The surface that this nanobody covers on the anti-sigma factor antagonist from Petrotogaceae is mostly helical. A hydrophobic patch lies between a polar edge, where loops meet the start of a helix, and a basic edge formed by a lysine and an arginine.

Target sequence: MDFTVDFSEKDSYYLIKVEGEIDAYHSATFKQKVKEKFAEPKFTKFVIDMSAVSYIDSAGLGAVVSLLKEARNLNKELVLAGLQSQVRKIFEMTKLDKIVKIVDTVEEA

Starting nanobody: QLQLVESGGGLVQAGGSMRLSCAASRNIDIFIMGWHRQAPGKQRELVAKIILRLTSYADSVKGRFTISRDNTKNTVYLQMNSLKVEDTAVYYCAAEDITELEDYWGQGTQVTVSS

Structure prediction before any mutation:
């Protein structure tokens, strides 16, 4: 199953589209690519479209926590969009949903 | 504040087993607990993580290493089986506080696998 991270600019924010599984194999690449984009100067808002993310494990959750920490340190806003139900449940069980803004669709970000 | 103390490292023959322990100074339920390792001249790398019942492993250790925890002792374990010379490293226990976004590290314990 292919893992991809694609970056694009929208009118008022950066969009990061992630596809596949955010697991121990992919979490370092995911984290690095997103952190590299935090240096982009045009916008402070980053929306991660996770609608094509089918799975996350504890390494993937750690990557999200690390990204949230970095975003806060840099005064960037990080929003997660489109979590599939099984992924959303993991965020709720770990209470990460209380720490990061989660919306149903990118348009709502 | 959270303090982490690793134990259980040492010298072991290739193919052998070893169990590392990481004692936490307080409850670890809300932390992502993990083991990392750093071989001489290499960058530190993730070995395994656990939160609640959710685990993850680096590809190089999958099937050979098992992370687990005992909440009554605030302790996380790394059971290492079928050890290889390339597993030689200093192993660090780490904790990530989800709510405060703080990281904590132990001092490390040396694991040396001899052929």

All structures here are computed rather than measured, as is every verdict on whether binding rises, falls or holds steady. Residues are numbered sequentially along each chain, without an antibody numbering scheme. Every substitution is in the binder, and each mutant is built from and compared with the incumbent, the best design so far.

## Mutant 1

In the binder's CDR3, Glu96 grazes target Gly62 and Val65, while Ile98 rests on target Leu96. What does E96Y+I98L do?

It is predicted to weaken binding greatly, and no reliable bound arrangement emerges. Added aromatic bulk or altered branching could be responsible, but the two cannot be separated.

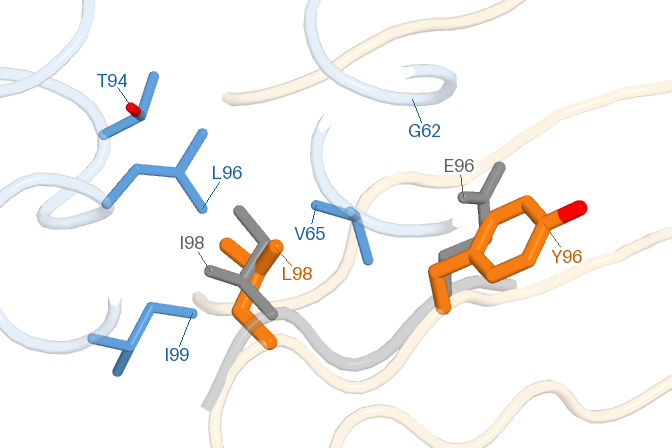
E96Y+I98L near target Gly62, Val65 and Leu96, with old side chains gray, new ones orange and target residues blue. Throughout, dashed lines are the polar contacts of just the one model drawn; some don't hold up in repeat predictions, and the text doesn't count them.

## Mutant 2

CDR2 residues Ile50 and Tyr57 only brush target Ser58 and Ala24, respectively. How does I50P+Y57N fare?

This mutant is predicted to bind far worse and cannot be placed with confidence. Such light contacts explain little, though proline or the loss of a ring may disturb the nanobody's own structure.

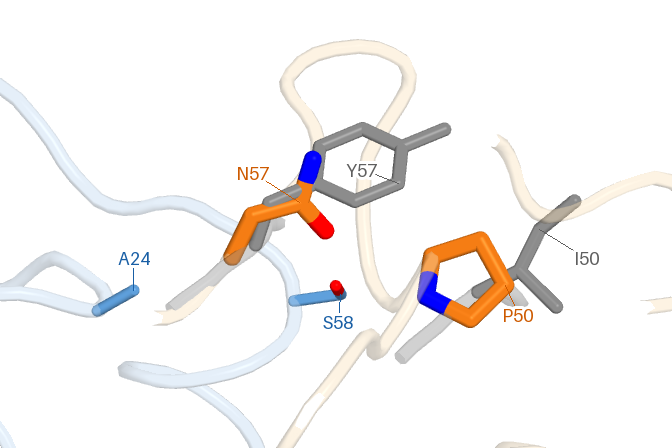
I50P+Y57N laid onto the incumbent's pose, beside target Ala24 and Ser58.

## Mutant 3

Leu101 of CDR3 lies against target Leu68, Lys69 and Arg72. What follows from L101Y?

The substitution is predicted to diminish binding sharply, leaving the pose uncertain. Leucine can nestle against the hydrocarbon stems of lysine and arginine, where a rigid, hydroxyl-tipped ring may fit poorly.

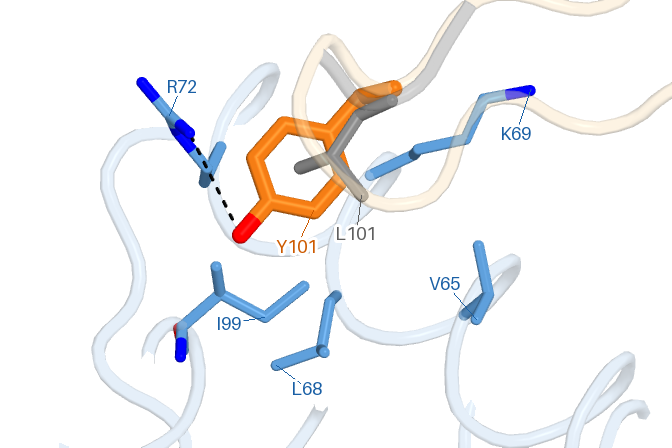
L101Y among target Leu68, Lys69 and Arg72.

## Mutant 4

Leu52 of CDR2 touches target Met93 and Thr94. How does L52F compare?

It is predicted to bind worse. Phenylalanine meets the same two residues, so the contacts do not explain the decline.

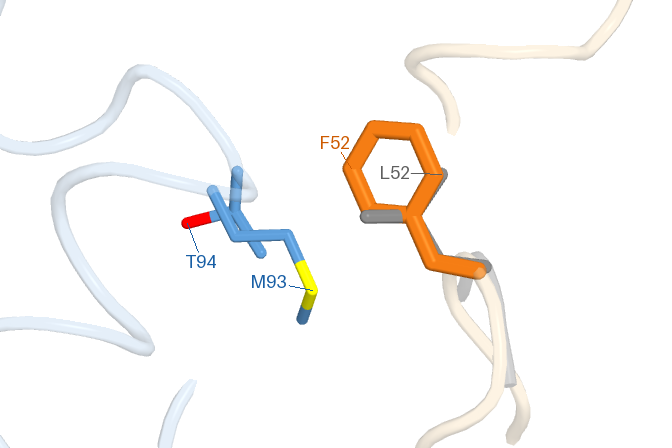
L52F beside target Met93 and Thr94.

## Mutant 5

Lys49 of CDR2 leans on target Ser58 and makes a backbone hydrogen bond to it. What happens with K49S?

The substitution is predicted to boost binding, and this mutant becomes the incumbent. Serine keeps the backbone bond and adds hydrogen bonds to target Ser58 and the backbone of Ala59. Elsewhere, binder Ile98 gains contact with target Val65, while binder Ser56 loses a bond to target Ser58. A short hydroxyl side chain probably suits the exposed polar groups at this helix start better than a long, charged one.

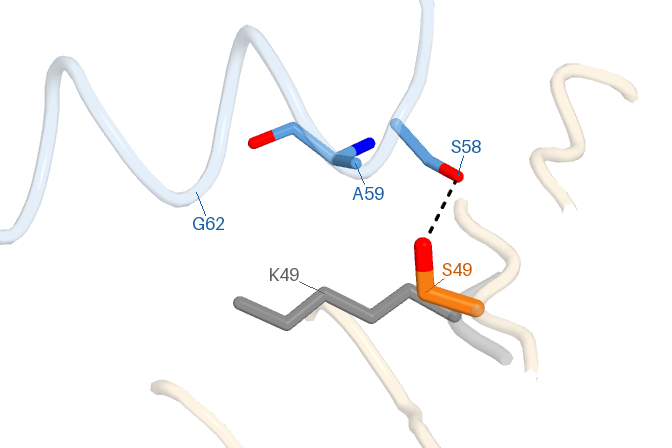
K49S next to target Ser58, Ala59 and Gly62.

## Mutant 6

Binder Ile51 contacts target Ser58 and Thr94, and binder Leu101 now meets target Lys69, Arg72 and Ile99. What comes of shortening both with I51V+L101T?

The pair is predicted to weaken binding greatly. Valine keeps both partners, but threonine only skims target Lys69, and a new backbone bond from binder Glu100 to that lysine does not compensate. Lost packing at position 101 is the likelier cause, though it is not isolated.

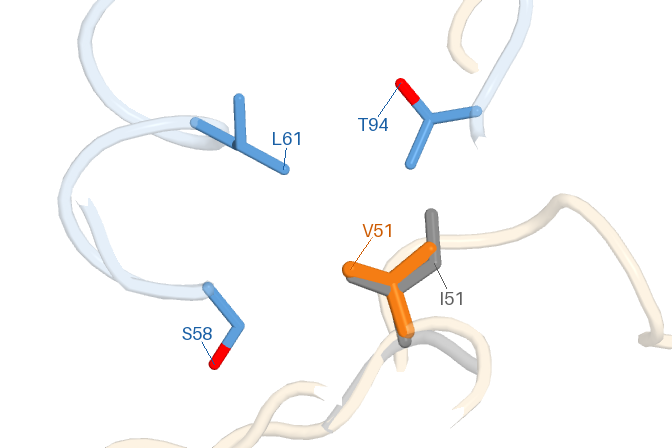
I51V with target Ser58, Leu61 and Thr94.

## Mutant 7

In CDR2, Leu54 covers target Asp57, Ser58 and Leu61, while Ser56 touches target Asp57 and Ala59 and bonds through its backbone to Ser58. What is the effect of L54V+S56G?

The mutant is predicted to bind worse. Valine contacts target Ser58, Ile90 and Thr94, and glycine retains only the backbone bond. Binder Ile51 and Leu52 also lose contacts, suggesting that the trimmed CDR2 sits less snugly.

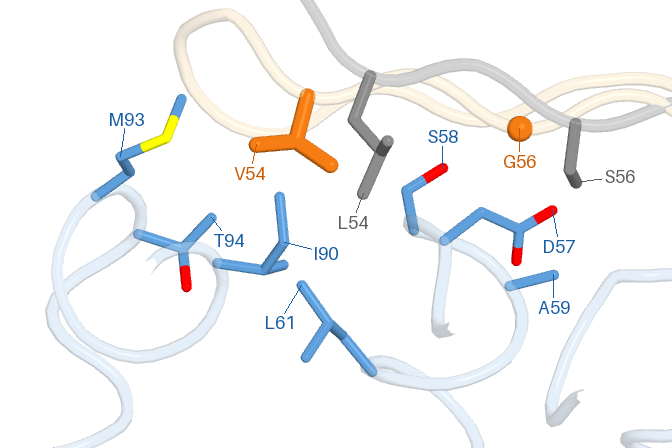
L54V+S56G with target Asp57, Ser58, Ala59, Leu61 and Ile90.

## Mutant 8

Binder Leu54 sits on target Asp57, Ser58 and Leu61, and binder Ile98 on target Val65, Leu96 and Ile99. How does L54N+I98W turn out?

It is predicted to diminish binding severely, with no dependable pose. Asparagine removes hydrophobic surface and tryptophan adds considerable bulk, and either could spoil the fit.

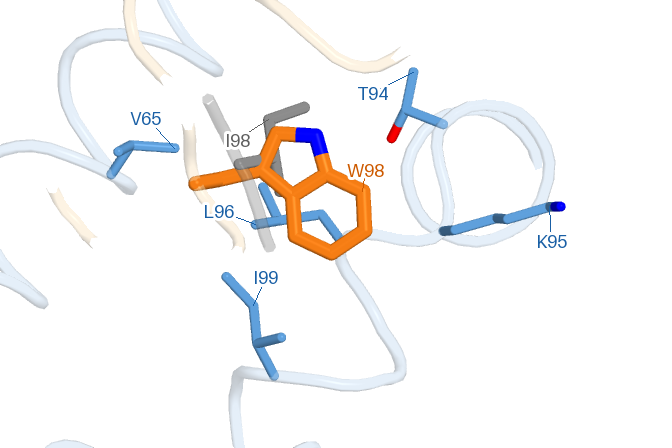
I98W amid target Val65, Leu96 and Ile99.

## Mutant 9

With binder Leu101 against target Lys69, Arg72 and Ile99, what does L101F bring?

It is predicted to weaken binding. Phenylalanine reaches target Val65, Leu68, Lys69 and Arg72 and makes a backbone bond to Lys69. However, binder Asp103 loses its salt bridge to that lysine, and binder Thr99 replaces Ile98 against target Ile99. The ring may gain its contacts by displacing its neighbors.

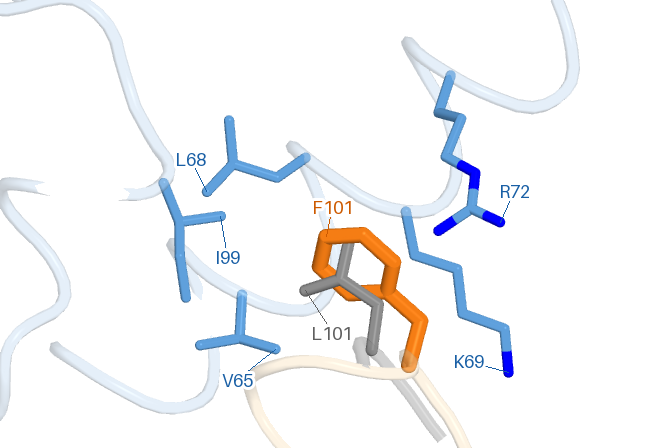
L101F with target Val65, Leu68, Lys69 and Arg72.

## Mutant 10

Binder Leu52 rests on target Met93, and binder Asp103 forms a salt bridge with target Lys69. Where does L52Y+D103Y lead?

This mutant is predicted to bind better and takes over as the incumbent. Tyr52 lies against target Thr94, while Tyr103 hardly reaches target Lys69. That lysine instead gains a salt bridge from binder Glu102 and a backbone bond from binder Leu101, and binder Glu96 settles on target Val65. A rearranged CDR3 may account for the gain, but neither tyrosine can be credited alone.

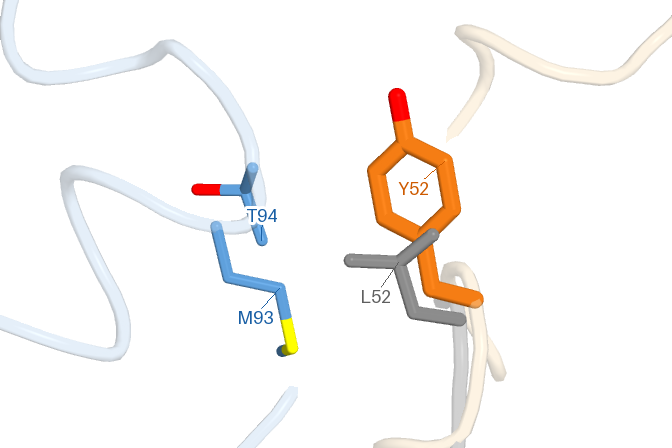
L52Y beside target Met93 and Thr94.

## Mutant 11

Binder Ser49 hydrogen-bonds to target Ser58 and Ala59, and binder Ser56 to target Asp57 and Ser58. What does S49H+S56Y do?

The pair is predicted to diminish binding drastically, and no trustworthy pose is found. Two rings probably cannot fit where the serines approach the target so closely.

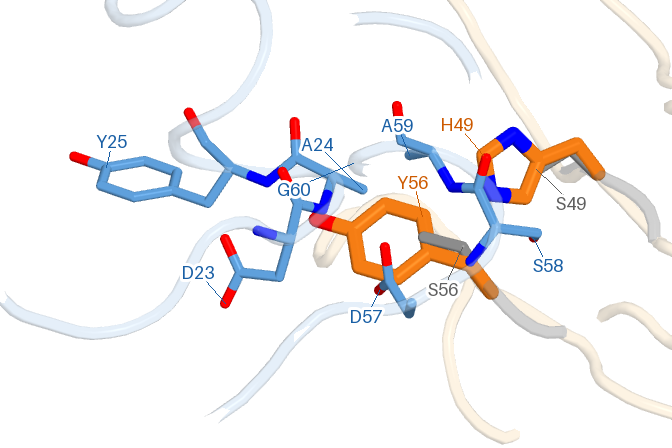
S49H+S56Y laid onto the incumbent's pose, near target Ala24, Asp57, Ser58 and Ala59.

## Mutant 12

Asp29 of CDR1 has no lasting target contact, and Thr99 of CDR3 just brushes target Ile99. How does D29E+T99Q fare?

It is predicted to strengthen binding, and both substitutions pass into the incumbent. Glu29 still lacks a steady partner, and Gln99 only grazes target Thr94, Lys95 and Ile99. Elsewhere, binder Tyr52 picks up target Met93, and binder Ser56 bonds to the backbone of target Ala24. The effect may be indirect, since the new side chains' own contacts do not explain it.

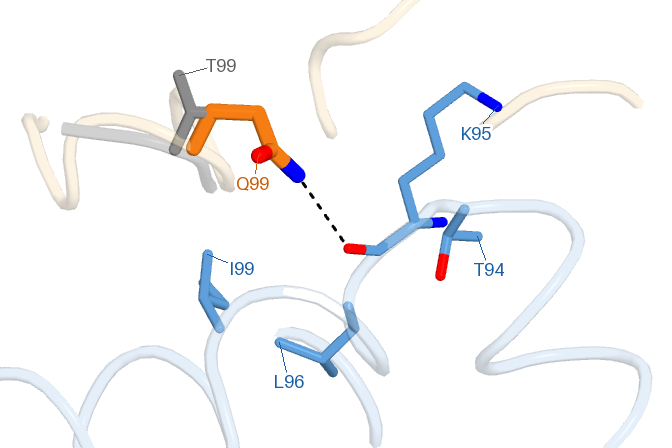
T99Q near target Thr94, Lys95 and Ile99.

## Mutant 13

Binder Leu101 now touches target Leu68, Lys69 and Arg72, with a backbone bond to Lys69. How does L101F behave in this setting?

The mutant is predicted to bind worse. Phenylalanine keeps all those contacts and adds target Val65 and Ile99, so no lost contact accounts for the result. Touching more residues need not mean fitting better.

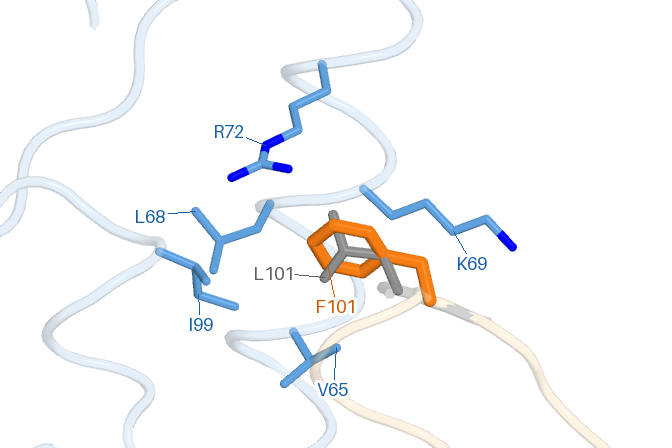
L101F with target Val65, Leu68, Lys69, Arg72 and Ile99.

## Mutant 14

Binder Tyr52 covers target Met93 and Thr94, and binder Ile98 covers target Val65, Leu96 and Ile99. What results from Y52N+I98N?

Together they are predicted to weaken binding. Asn52 bonds to the backbone of target Met93 and Asn98 to that of target Thr94, but of their former packing only the contact with target Leu96 survives. The new hydrogen bonds probably do not repay the lost hydrophobic cover.

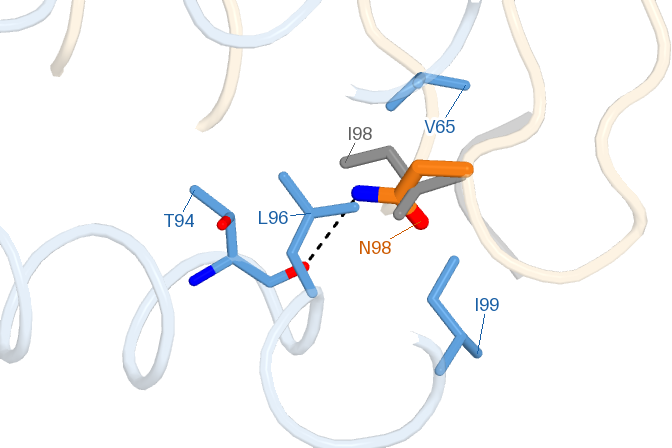
I98N among target Val65, Thr94, Leu96 and Ile99.

## Mutant 15

Binder Tyr52 meets target Met93 and Thr94, while binder Glu96 leans on target Val65. What about Y52F+E96Y?

This mutant is predicted to bind far worse. Phe52 keeps both partners, and Tyr96 contacts target Gly62, Val65 and Ser66, bonding to the backbones of the latter two. These contacts do not explain the drop. Both mutants containing E96Y fare badly, which casts suspicion on it without isolating it.

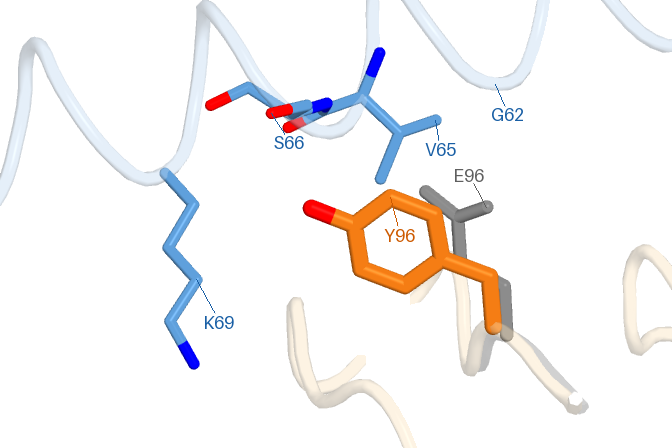
E96Y beside target Gly62, Val65 and Ser66.

## Mutant 16

Binder Ser49 hydrogen-bonds to target Ser58 and the backbone of Ala59. What happens with S49I?

It is predicted to diminish binding greatly, and the nanobody has no well-defined placement. Isoleucine lacks a hydroxyl, and its branched side chain may crowd the helix start.

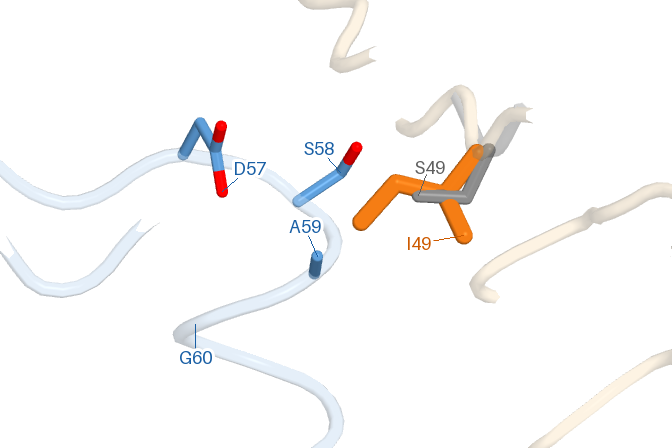
S49I laid onto the incumbent's pose, near target Asp57, Ser58 and Ala59.

## Mutant 17

How does a polar substitution, S49Q, affect the same serine's hold on target Ser58 and Ala59?

It too is predicted to weaken binding greatly. Glutamine keeps only the backbone bond to target Ser58. Binder Leu46 leaves target Ala59, and binder Ser56 trades its bonds to target Ala24 and Asp57 for one to Ser58. Polarity alone seems insufficient, and the longer side chain probably unsettles its neighbors.

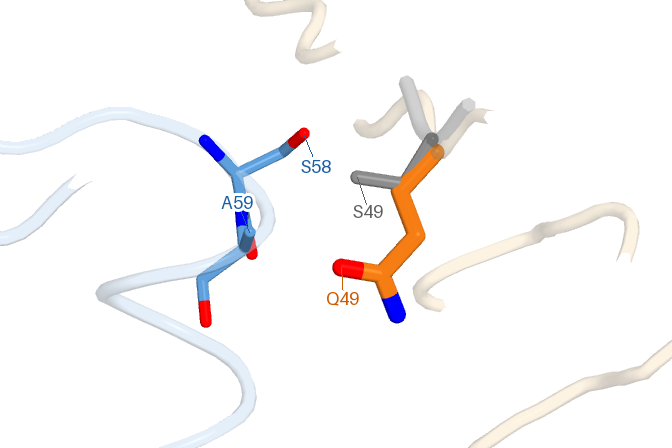
S49Q next to target Ser58 and Ala59.

## Mutant 18

Binder Ser49 bonds to target Ser58 and Ala59, and binder Leu101 lies on target Leu68, Lys69 and Arg72. What does S49K+L101F give?

The combination is predicted to bind far worse. The restored lysine loses serine's side-chain bonds, while phenylalanine adds target Val65. Binder Ser56 changes bonding partners, and binder Ile32 and Leu46 lose contact with target Leu61 and Ala59, respectively. Lys49 and Phe101 each lose in single comparisons, so both probably contribute.

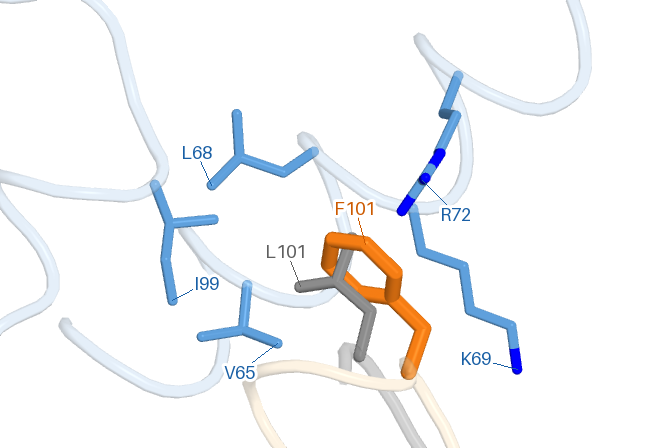
L101F against target Val65, Leu68, Lys69 and Arg72.

## Mutant 19

Binder Ser56 hydrogen-bonds to target Ala24, Asp57 and Ser58 and also touches Ala59. What does S56Y do on its own?

It is predicted to diminish binding sharply. Tyrosine rests on target Ala24 and Ala59 but retains only the backbone bond to Ser58. Binder Ser49 also loses bonds to target Ser58 and Ala59, and binder Leu46 loses its contact, suggesting that the ring pries this edge apart.

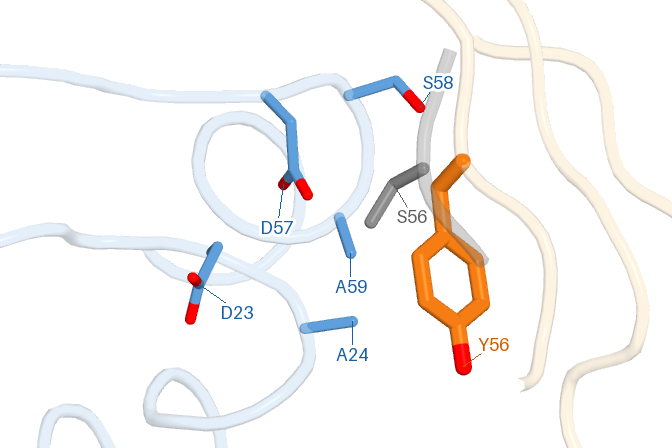
S56Y with target Ala24, Asp57, Ser58 and Ala59.

## The overall best design

Mutant 12 remains the incumbent. It carries D29E+K49S+L52Y+T99Q+D103Y and is predicted to bind far better than the starting nanobody, with a confidently modelled interface.

Final sequence: QLQLVESGGGLVQAGGSMRLSCAASRNIEIFIMGWHRQAPGKQRELVASIIYRLTSYADSVKGRFTISRDNTKNTVYLQMNSLKVEDTAVYYCAAEDIQELEYYWGQGTQVTVSS

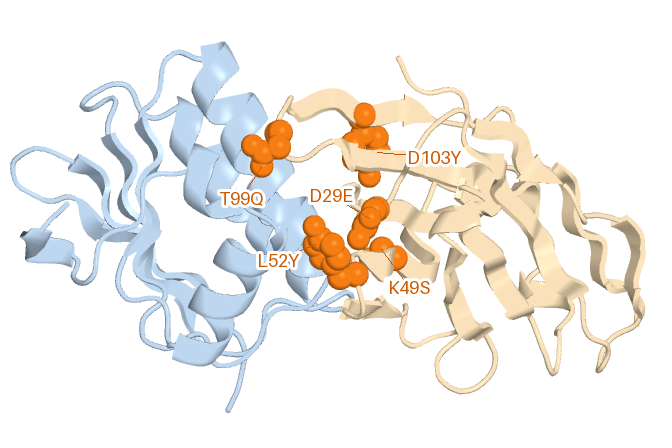
The whole final complex, with the target pale blue, the binder pale orange and side chains that differ from the start as orange spheres.

## What this target wants

At the polar edge, around target Ala24, Asp57, Ser58 and Ala59, the predictions favor small hydrogen-bonding side chains, namely serine at binder positions 49 and 56. Ser49 is the only gain traced to a single substitution, and every larger residue tried at either position is predicted to bind worse.

Across the hydrophobic patch, they favor keeping nonpolar cover: binder Leu54 on target Leu61 and Ile90, binder Ile51 and Tyr52 around target Met93 and Thr94, and binder Ile98 on target Val65, Leu96 and Ile99. This evidence comes mostly from paired substitutions, so Tyr52 is best kept with Tyr103, as is Glu29 with Gln99. At the basic edge, binder position 101 favors leucine against target Leu68, Lys69 and Arg72.

The predictions argue against bulk at binder positions 49 and 56 and aromatic rings at 101. Less certainly, they disfavor tyrosine at 96 and small polar replacements for the packing residues. They appear to reward a close fit over extra contacts.